# Fitting a Two-Helix Minibinder to a Phasin Domain

The target is a phasin domain-containing protein from Cupriavidus. Phasins are best known for coating the storage granules in which bacteria keep polyester. All the structures here are predictions, and every verdict on binding was computed from them, not measured at the bench.

Target sequence: MPDQTDPAFELARCAEQSALRIWLRWEESRQMLLRLRLKALDEDIKGTRQALARVNDAPDWNAFHGLPAQILAAQVERNAAHARDIGGLYIEMASAFMEHLRESTEAWQDYQQRVMVEGGGYAPFAESAREMFDNVGRLMAVPTPGAKAPARPAGASRS

The binder is an 89-residue minibinder, and its starting version was the first baseline.

Starting design: GRRRRRILKAIAANQSAIQRAQALAPSQIEEILEEIEEDGDDDNEEQYEKLYDLMDGFPELLVALHRRMSSLFYELAEEDAREDDDDDD

Predicted starting complex, target first:
């Protein structure tokens, strides 16, 4: 038969590609986090400059006496907003990672299925891979049913 | 033979580990973010550290598992080539 890429090589290559895609997403996530931290710092600097200007511009006790409390309240609000922004970014990044990993895993399974069905020269390896995936399916399909707290699925909380 | 079965069991265990990690990561991250939101206090440093650790840890774990999968497929191919030789009973 003509030269055909070894199916085991193709599976090993797909696994390495998956590793590199995950690492790239990790690096992109670190970049986004650094950008968000820089934005938070920039907003703190701007808020502090505005506070300094308000103090400098206060001409008497009437104008000044409430400023320290207002400046503190604005700082607390900024800190809370930054914490929410960071949390939102982490959820977004984690969800994107898990979606890419899920797609990657499905592509692996589809590829292995195709090789098992179509690869005559792969037949001894396809038998091994089919046994492997059948065993994984059995291990995953027979958990301890009902042992998990069945009364509280994630989306079932009340209004 | 025995070596081939051992490699297949390692592949199955590694795939199971990948699937568990993929199922747990969103759930654990969401729990920590709920704790941060519930506590409107400035003292969220511990929860933020947990979140940072998860974001560092899950990608590294999954990369290692996928690379181990790559290595196991290579070992399986070598073992199958060996068993197809004259020594295959």
């Amino acid at each position: 038969m003509p030269d055909q890429t070894d199916p085991a090589f193709e599976l090993a290559r797909c696994a390495e590609q998956s590793a590199l895609r995950i690492w790239l997403r990790w690096e992109e996530s670190r970049q986004m986090l650094l950008r968000l931290r820089l934005k938070a710092l920039d907003e703190d600097i701007k808020g502090t400059r505005q506070a300094l200007a308000r103090v400098n511009d206060a001409p008497d006790w009437n104008a000044f006496h409430g400023l320290p409390a207002q400046i503190l309240a604005a700082q607390v609000e900024r800190n809370a907003a930054h914490a929410r922004d960071i949390g939102g970014l982490y959820i977004e990044m984690a969800s994107a990672f898990m979606e890419h990993l899920r797609e990657s895993t499905e592509a692996w399974q589809d590829y292995q299925q195709r090789v098992m069905v179509e690869g005559g020269g792969y037949a001894p390896f396809a038998e091994s891979a089919r046994e492997m995936f059948d065993n994984v399916g059995r291990l995953m399909a027979v958990p301890t049913p009902g042992a998990k707290a069945p009364a509280r699925p994630a989306g079932a909380s009340r209004s | 033979g025995r070596r081939r079965r051992r490699i297949l069991k390692a592949i199955a265990a590694n795939q199971s580990a990948i699937q568990r990690a993929q199922a747990l990561a969103p759930s654990q991250i969401e729990e920590i973010l709920e704790e941060i939101e519930e506590d409107g206090d400035d003292d969220n440093e511990e929860q933020y550290e947990k979140l940072y650790d998860l974001m560092d840890g899950f990608p590294e774990l999954l990369v290692a598992l996928h690379r181990r999968m790559s290595s196991l497929f290579y070992e399986l191919a070598e073992e199958d080539a060996r068993e197809d030789d004259d020594d295959d009973d």

Two binder helices supplied the contacts, both lying against a largely helical target surface. On helix 1, Gln22, Pro26, Ile29 and Leu33 met the target's Leu101, Met98, Ala94 and Ile91, and Gln22 also hydrogen-bonded to Thr105. On helix 2, Leu51, Tyr52 and Met55 gathered around the target's Tyr90. Farther along, Leu62, Val63, His66 and Met69 covered a greasy strip that included Ala15, Ala19, Ile22 and Trp108. Two polar contacts flanked that strip: Arg67 formed a salt bridge with the target's Glu16, and Ser70 hydrogen-bonded to the backbone of its Ala12.

## Ala25→Glu and Leu51→His

The first mutant changed one residue on each helix. Ala25 had no steady contact with the target, while Leu51 rested on the target's Tyr90. The mutant was predicted to diminish binding by a large margin, so the baseline stood. Its pose was too uncertain to read new contacts from. One plausible factor is that histidine, being more polar than leucine, suits a greasy contact less well.

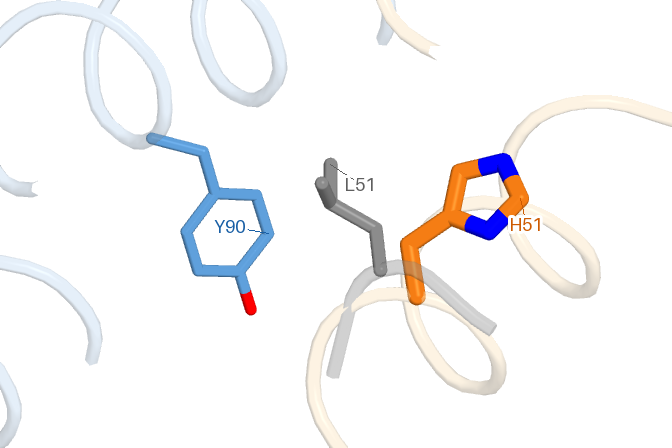
Close-up of Leu51→His laid onto the earlier design's pose, with the old side chain in gray, the new one in orange and the target's Tyr90 in blue. In every panel, a dashed line is a polar contact in that particular model; some don't hold up in repeat predictions, and the text doesn't count them.

## Ile11→Tyr, Leu62→Ile and Ser70→Ile

Ile11 had no steady target contact. Leu62 sat against the target's Ile22 and Leu101, and Ser70 touched Ala12 and Ala15 besides bonding to the Ala12 backbone. The combination was predicted to be severely damaging, and none of it was kept. The new contacts could not be placed reliably. Isoleucine's side chain cannot hydrogen-bond, so the loss of Ser70's bond may have contributed.

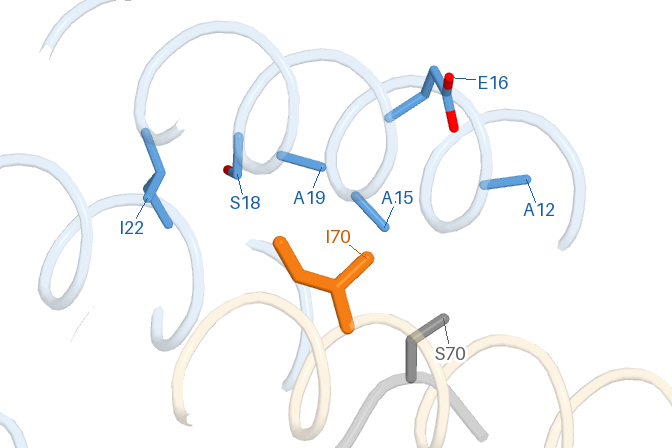
Close-up of Ser70→Ile near the target's Ala12, Ala15, Glu16, Ser18, Ala19 and Ile22.

## Met55→Tyr and Ala77→Phe

Met55 was among the busiest binder residues, touching the target's Tyr90, Met93, Ala94 and Phe97. Ala77 only grazed Ala8. This mutant was expected to be a weaker binder, by a clear but not extreme margin, and the baseline was unchanged. Again the model was unsure of the pose. Both new side chains are bulky aromatics, which may have been hard to accommodate, though the pair cannot be separated.

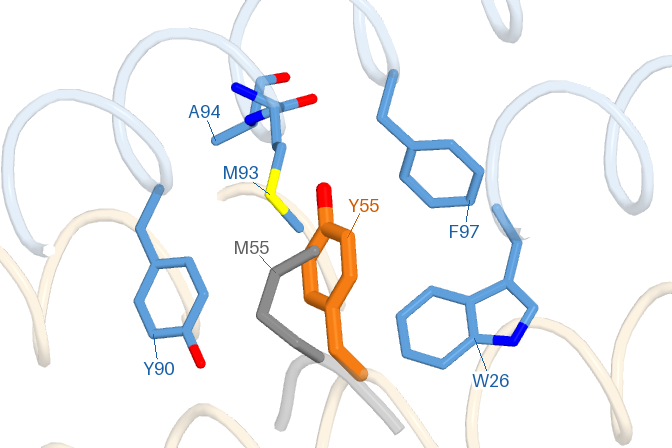
Close-up of Met55→Tyr with the target's Trp26, Tyr90, Met93, Ala94 and Phe97.

## Tyr48→Ser, Leu62→Tyr and Val63→Ala

Tyr48 made no steady contact in the baseline. Leu62 touched the target's Ile22 and Leu101, and Val63 touched Ala19, Ile22 and Trp23. The predicted effect was strongly negative, leaving the baseline in place. With no dependable pose, the new contacts stayed unknown. Alanine offers less hydrophobic surface than valine, which may be part of the cost.

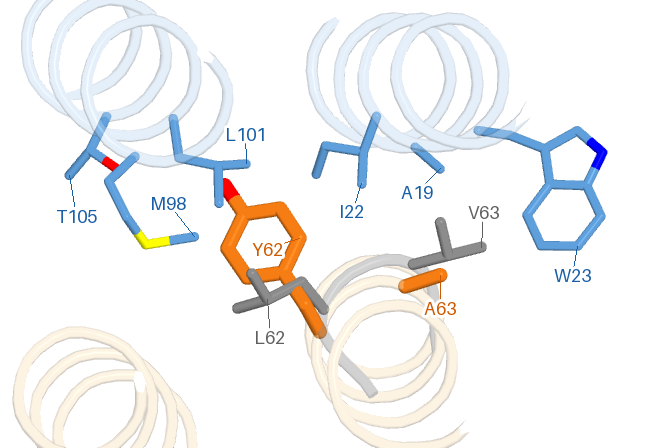
Close-up of Leu62→Tyr and Val63→Ala laid onto the earlier design's pose, facing the target's Ala19, Ile22, Trp23, Met98, Leu101 and Thr105.

## Ala25→Met, Ile29→Trp and Met69→Trp

Here all three positions received larger side chains. Ala25 had no steady partner, Ile29 lay on the target's Ala94, and Met69 lay on Ala15 and Trp108. The changes together were predicted to destabilize the complex to a plain degree, and they were dropped. The mutant's contacts could not be resolved. Crowding is a reasonable suspicion, since every change added bulk.

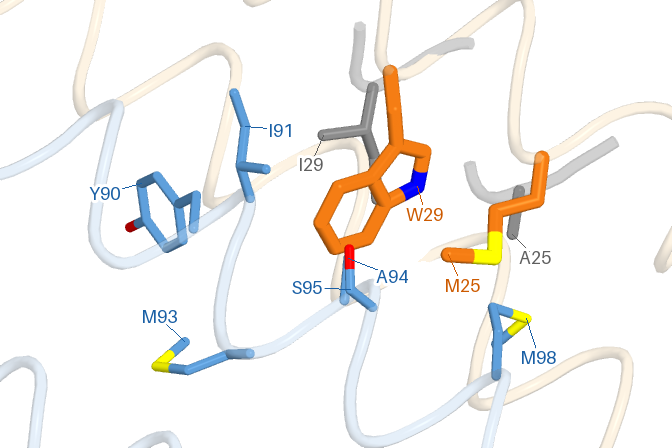
Close-up of Ile29→Trp and Ala25→Met laid onto the earlier design's pose, near the target's Tyr90, Ile91, Met93, Ala94, Ser95 and Met98.

## Leu8→Tyr, Leu33→Ile and Leu51→Ile

Leu8 had no steady contact, while Leu33 met the target's Ile91 and Leu51 met Tyr90. This mutant was predicted to bind far less well than the baseline, which carried on unaltered. No trustworthy pose emerged. Leucine and isoleucine match in size and greasiness, so neither property explains the drop.

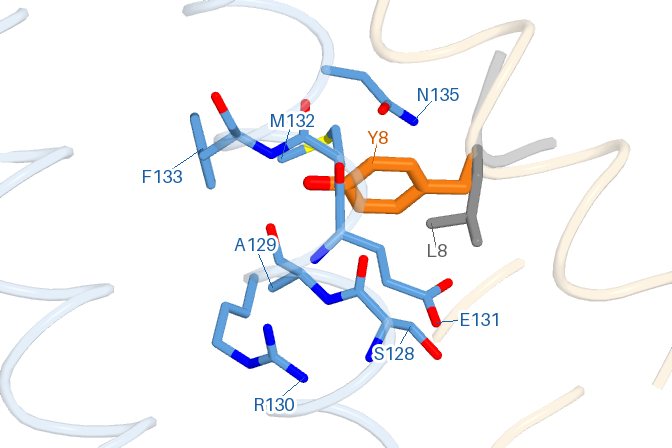
Close-up of Leu8→Tyr laid onto the earlier design's pose, near the target's Ser128, Ala129, Arg130, Glu131, Met132, Phe133 and Asn135.

## Leu8→Met, Ala25→Lys and Met69→Tyr

Neither Leu8 nor Ala25 had a steady target contact; Met69 covered the target's Ala15 and Trp108. The outcome was a large predicted loss of binding, and the baseline held. The new arrangement was too uncertain to describe. Tyrosine is bulkier and more polar than methionine, which may suit this greasy spot poorly, but its companions could equally be involved.

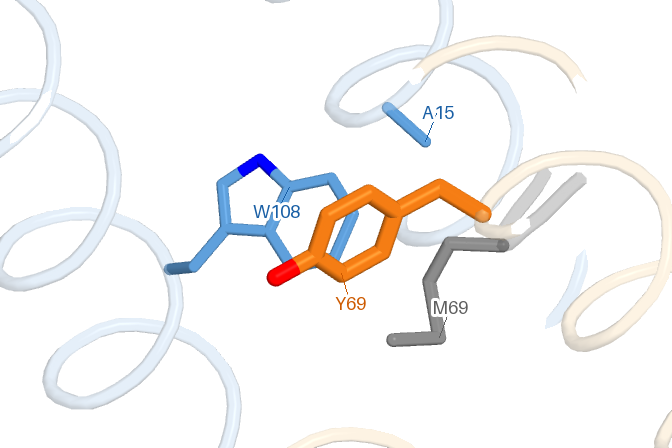
Close-up of Met69→Tyr laid onto the earlier design's pose, beside the target's Ala15 and Trp108.

## Ile11→Trp and Pro26→Gln

Ile11 still lacked a steady contact, and Pro26 sat on the target's Met98. The pair was predicted to boost binding plainly, so both changes were carried forward into a new baseline.

Trp11 now hydrogen-bonded to the target's Gln112 and touched Met116, Ala129 and Phe133. Gln26 made only light contact with Met98 and Arg102. The pose also shifted: Ile29 moved from Ala94 to Phe97, Leu33 gained Ala94, and Tyr48 gained Tyr90, while Met55 lost Tyr90 and Arg67 lost Ala19. Tryptophan's large aromatic surface probably helped, though the two changes were never separated.

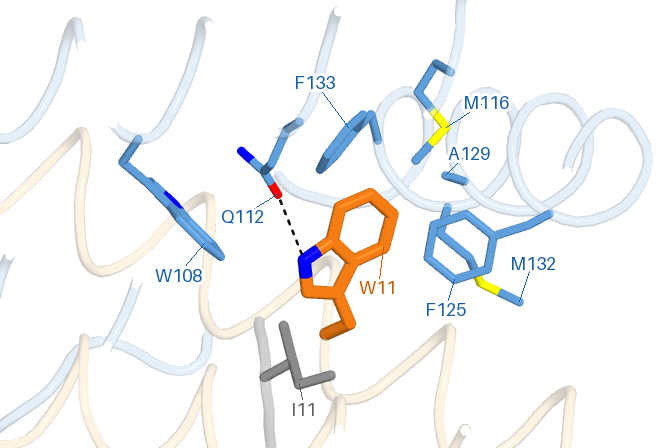
Close-up of Ile11→Trp with the target's Trp108, Gln112, Met116, Phe125, Ala129, Met132 and Phe133.

## Glu30→Ser and Glu60→Asp

In the new baseline, Glu30 touched the target's Met98 and Glu60 touched Trp23. Shortening both side chains was predicted to be highly damaging, and the glutamates stayed. In the shifted pose, Ser30 and Asp60 each made only slight contact with their old partners. Reduced reach is the likely link, especially for aspartate, which keeps glutamate's charge.

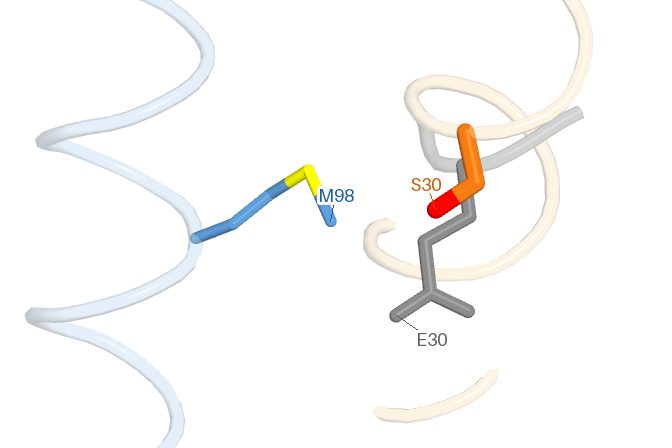
Close-up of Glu30→Ser beside the target's Met98.

## Leu61→Val and Leu62→Ile

Leu61 had no steady contact, and Leu62 now lay on the target's Leu101 alone. These outwardly mild changes were predicted to weaken binding greatly, so the baseline remained. The pose was unreliable, and since all the side chains involved are hydrophobic, the contacts do not explain the result.

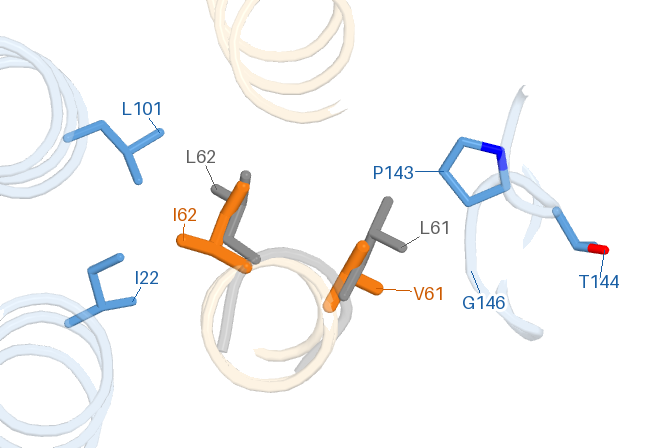
Close-up of Leu61→Val and Leu62→Ile laid onto the earlier design's pose, near the target's Ile22, Leu101, Pro143, Thr144 and Gly146.

## Leu62→Ile and Leu76→Ser

Leu62 touched the target's Leu101, and Leu76 touched Tyr122. Once more the mutant was expected to be a much weaker binder, and neither change was retained.

This time the contacts could be read. Ile62 merely brushed Ile22, and Ser76 had no steady partner. Gln26 gained Met98 and Phe58 gained Leu101, but Trp11 and Gln15 lost hydrogen bonds to Gln112, and Tyr48 lost Ile91. Serine is small and polar, so it probably could not replace leucine's greasy contact.

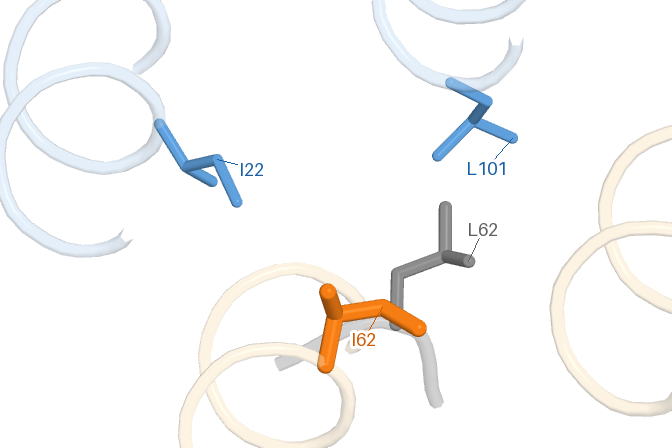
Close-up of Leu62→Ile with the target's Ile22 and Leu101.

## Gln22→Asn, Glu60→Lys and Ala81→Arg

Gln22 touched the target's Leu101 and Thr105 and hydrogen-bonded to Thr105. Glu60 touched Trp23, and Ala81 had no steady contact. The set was predicted to be advantageous by a plain margin, and all three changes joined the baseline.

Asn22 kept Leu101 but lost Thr105, Lys60 kept Trp23, and Arg81 remained without a partner. Elsewhere, Gln26 gained a hydrogen bond to the Met98 backbone, Ile36 gained Ile91, and Leu8 swapped Phe125 for Ser128. The changed positions gained no contacts of their own, so the cause remains unclear.

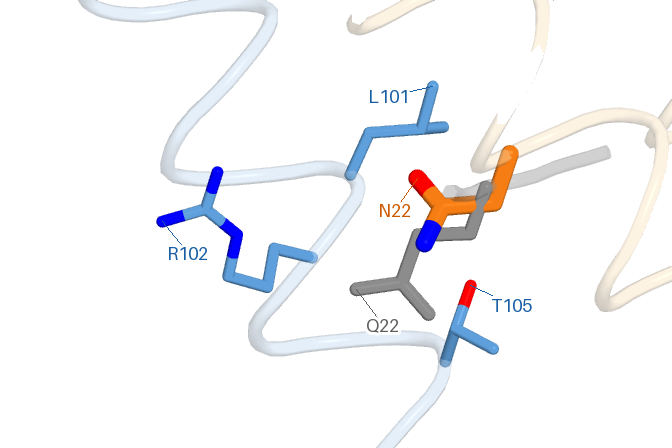
Close-up of Gln22→Asn with the target's Leu101, Arg102 and Thr105.

## Ala21→Lys and Ser70→Asn

Ala21 had no steady contact, while Ser70 touched the target's Ala12 and hydrogen-bonded to its backbone. The predicted effect was sharply negative, and the baseline was left alone. Lys21 found no partner. Asn70 still touched Ala12 but lost the hydrogen bond, a likely contributor. The pose shifted too, costing Trp11 its bond to Gln112, Gln15 its bond to Trp108 and Gln26 its bond to the Met98 backbone.

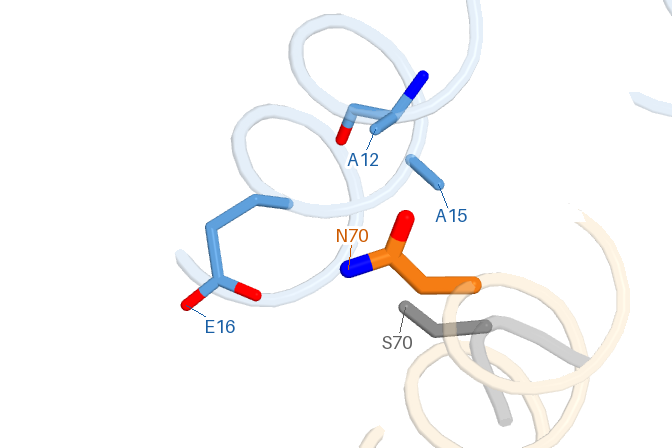
Close-up of Ser70→Asn with the target's Ala12, Ala15 and Glu16.

## Tyr52→Phe and Leu62→Ala

Tyr52 touched the target's Trp26, Leu33 and Tyr90; Leu62 touched Leu101. Together the changes were predicted to destabilize the complex severely, and they were set aside. Phe52 kept only Tyr90, and Ala62 met Ile22 instead of Leu101. Gln15 and Gln26 again lost their bonds to Trp108 and the Met98 backbone. Alanine's smaller greasy surface may have played a part.

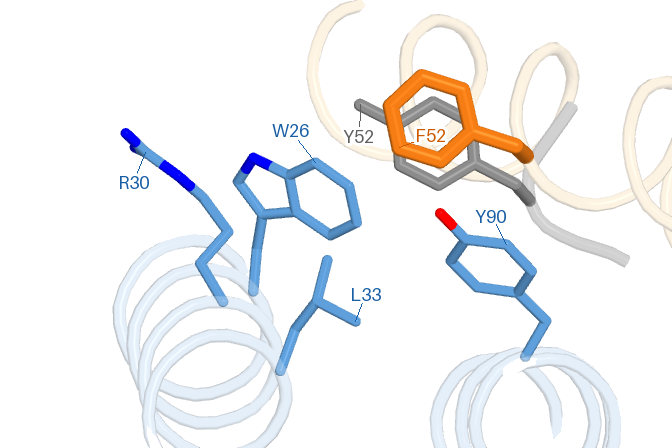
Close-up of Tyr52→Phe with the target's Trp26, Leu33, Tyr90 and Arg30.

## Ala25→Trp and Tyr52→Phe

The same Tyr52 change returned with a different companion, Ala25, which had only grazed the target's Leu101. A large predicted loss of binding followed, and the baseline survived. Trp25 gained Phe97 and Met98, while Phe52 kept Leu33 and Tyr90 but lost Trp26. Asn22 also lost Leu101, and Gln26 its backbone bond. The added aromatic contact evidently did not compensate. Phenylalanine lacks tyrosine's polar hydroxyl, which may matter here.

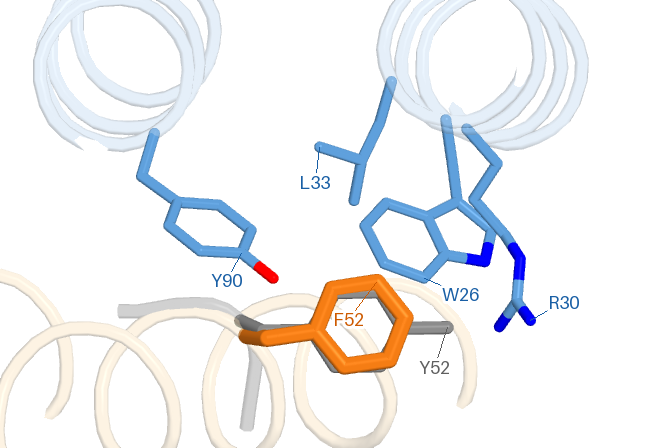
Close-up of Tyr52→Phe, made alongside Ala25→Trp, with the target's Trp26, Arg30, Leu33 and Tyr90.

## Pro59→Ala and His66→Tyr

Pro59 touched the target's Ile22, Trp23, Trp26 and Phe97, and His66 touched Ser18 and Ala19. The mutant was predicted to be a far stronger binder than the baseline, and both changes were adopted.

Ala59 gave up only Ile22. Tyr66 kept both old partners and added Ala15, Ile22 and Trp108. With the shifted pose, Gln15 gained Met132, Asn22 regained Thr105 and Tyr52 gained Arg30, while Glu30 lost Met98 and Ile36 lost Ile91. Tyrosine's larger aromatic surface is a likely source of benefit, although Pro59→Ala was not tested apart from it.

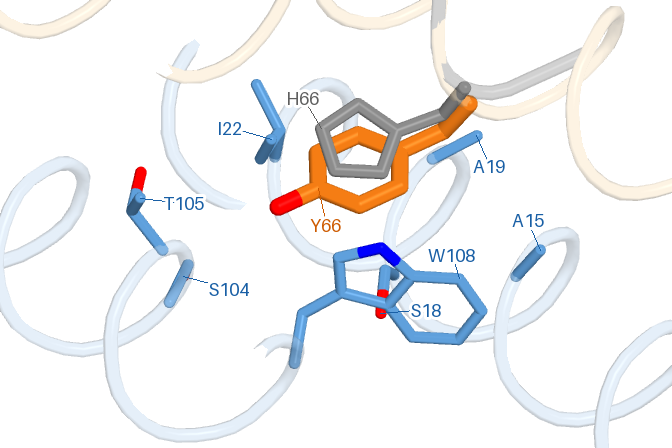
Close-up of His66→Tyr with the target's Ala15, Ser18, Ala19, Ile22, Ser104, Thr105 and Trp108.

## The resulting design

This last mutant was the best overall, with a confident predicted interface and far stronger predicted binding than the start. It carried Ile11→Trp, Gln22→Asn, Pro26→Gln, Pro59→Ala, Glu60→Lys, His66→Tyr and Ala81→Arg.

Final design: GRRRRRILKAWAANQSAIQRANALAQSQIEEILEEIEEDGDDDNEEQYEKLYDLMDGFAKLLVALYRRMSSLFYELAEEDRREDDDDDD

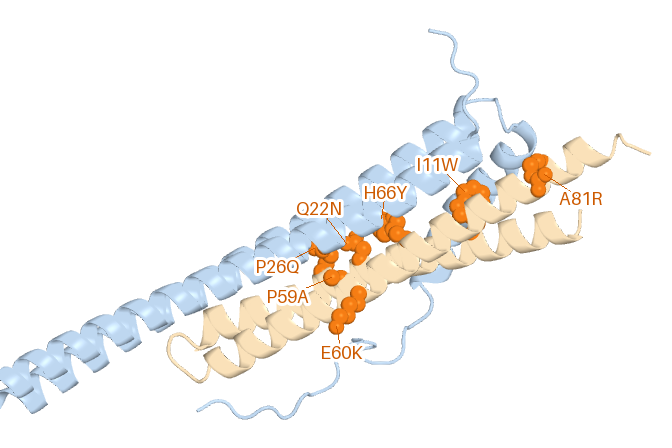
The whole final complex, with the target in pale blue, the binder in pale orange and the side chains that differ from the start as orange spheres.

## What this target wants from a binder

The predictions favor a binder that covers the target's greasy helical surface and places a few polar groups among those contacts. Aromatic side chains look useful at binder positions 11 and 66: Trp11 reaches the target's Met116 and Ala129, and Tyr66 spans Ala15 to Trp108. Tyr52 also seems worth keeping, since both mutants with phenylalanine there fared far worse, albeit with companions.

Leucine is favored at 62, where isoleucine, tyrosine and alanine all appeared in losing combinations. Methionine is favored at 55 and 69, where the larger aromatics tried did not help. At 70, serine's bond to the target's Ala12 backbone looks valuable, as neither isoleucine nor asparagine preserved a readable version of it. Gln26, with its bonds to the Met98 backbone and Arg102, and Arg67, facing Glu16, supply further polar contacts, though Arg67 was never varied.

At 60, a long side chain against the target's Trp23 is favored: lysine came with a gain, the shorter aspartate with a loss. Alanine is the safer choice at 25, where glutamate, methionine, lysine and tryptophan all came with losses. Because every mutant combined changes, these remain leanings about positions, not proven effects of single residues.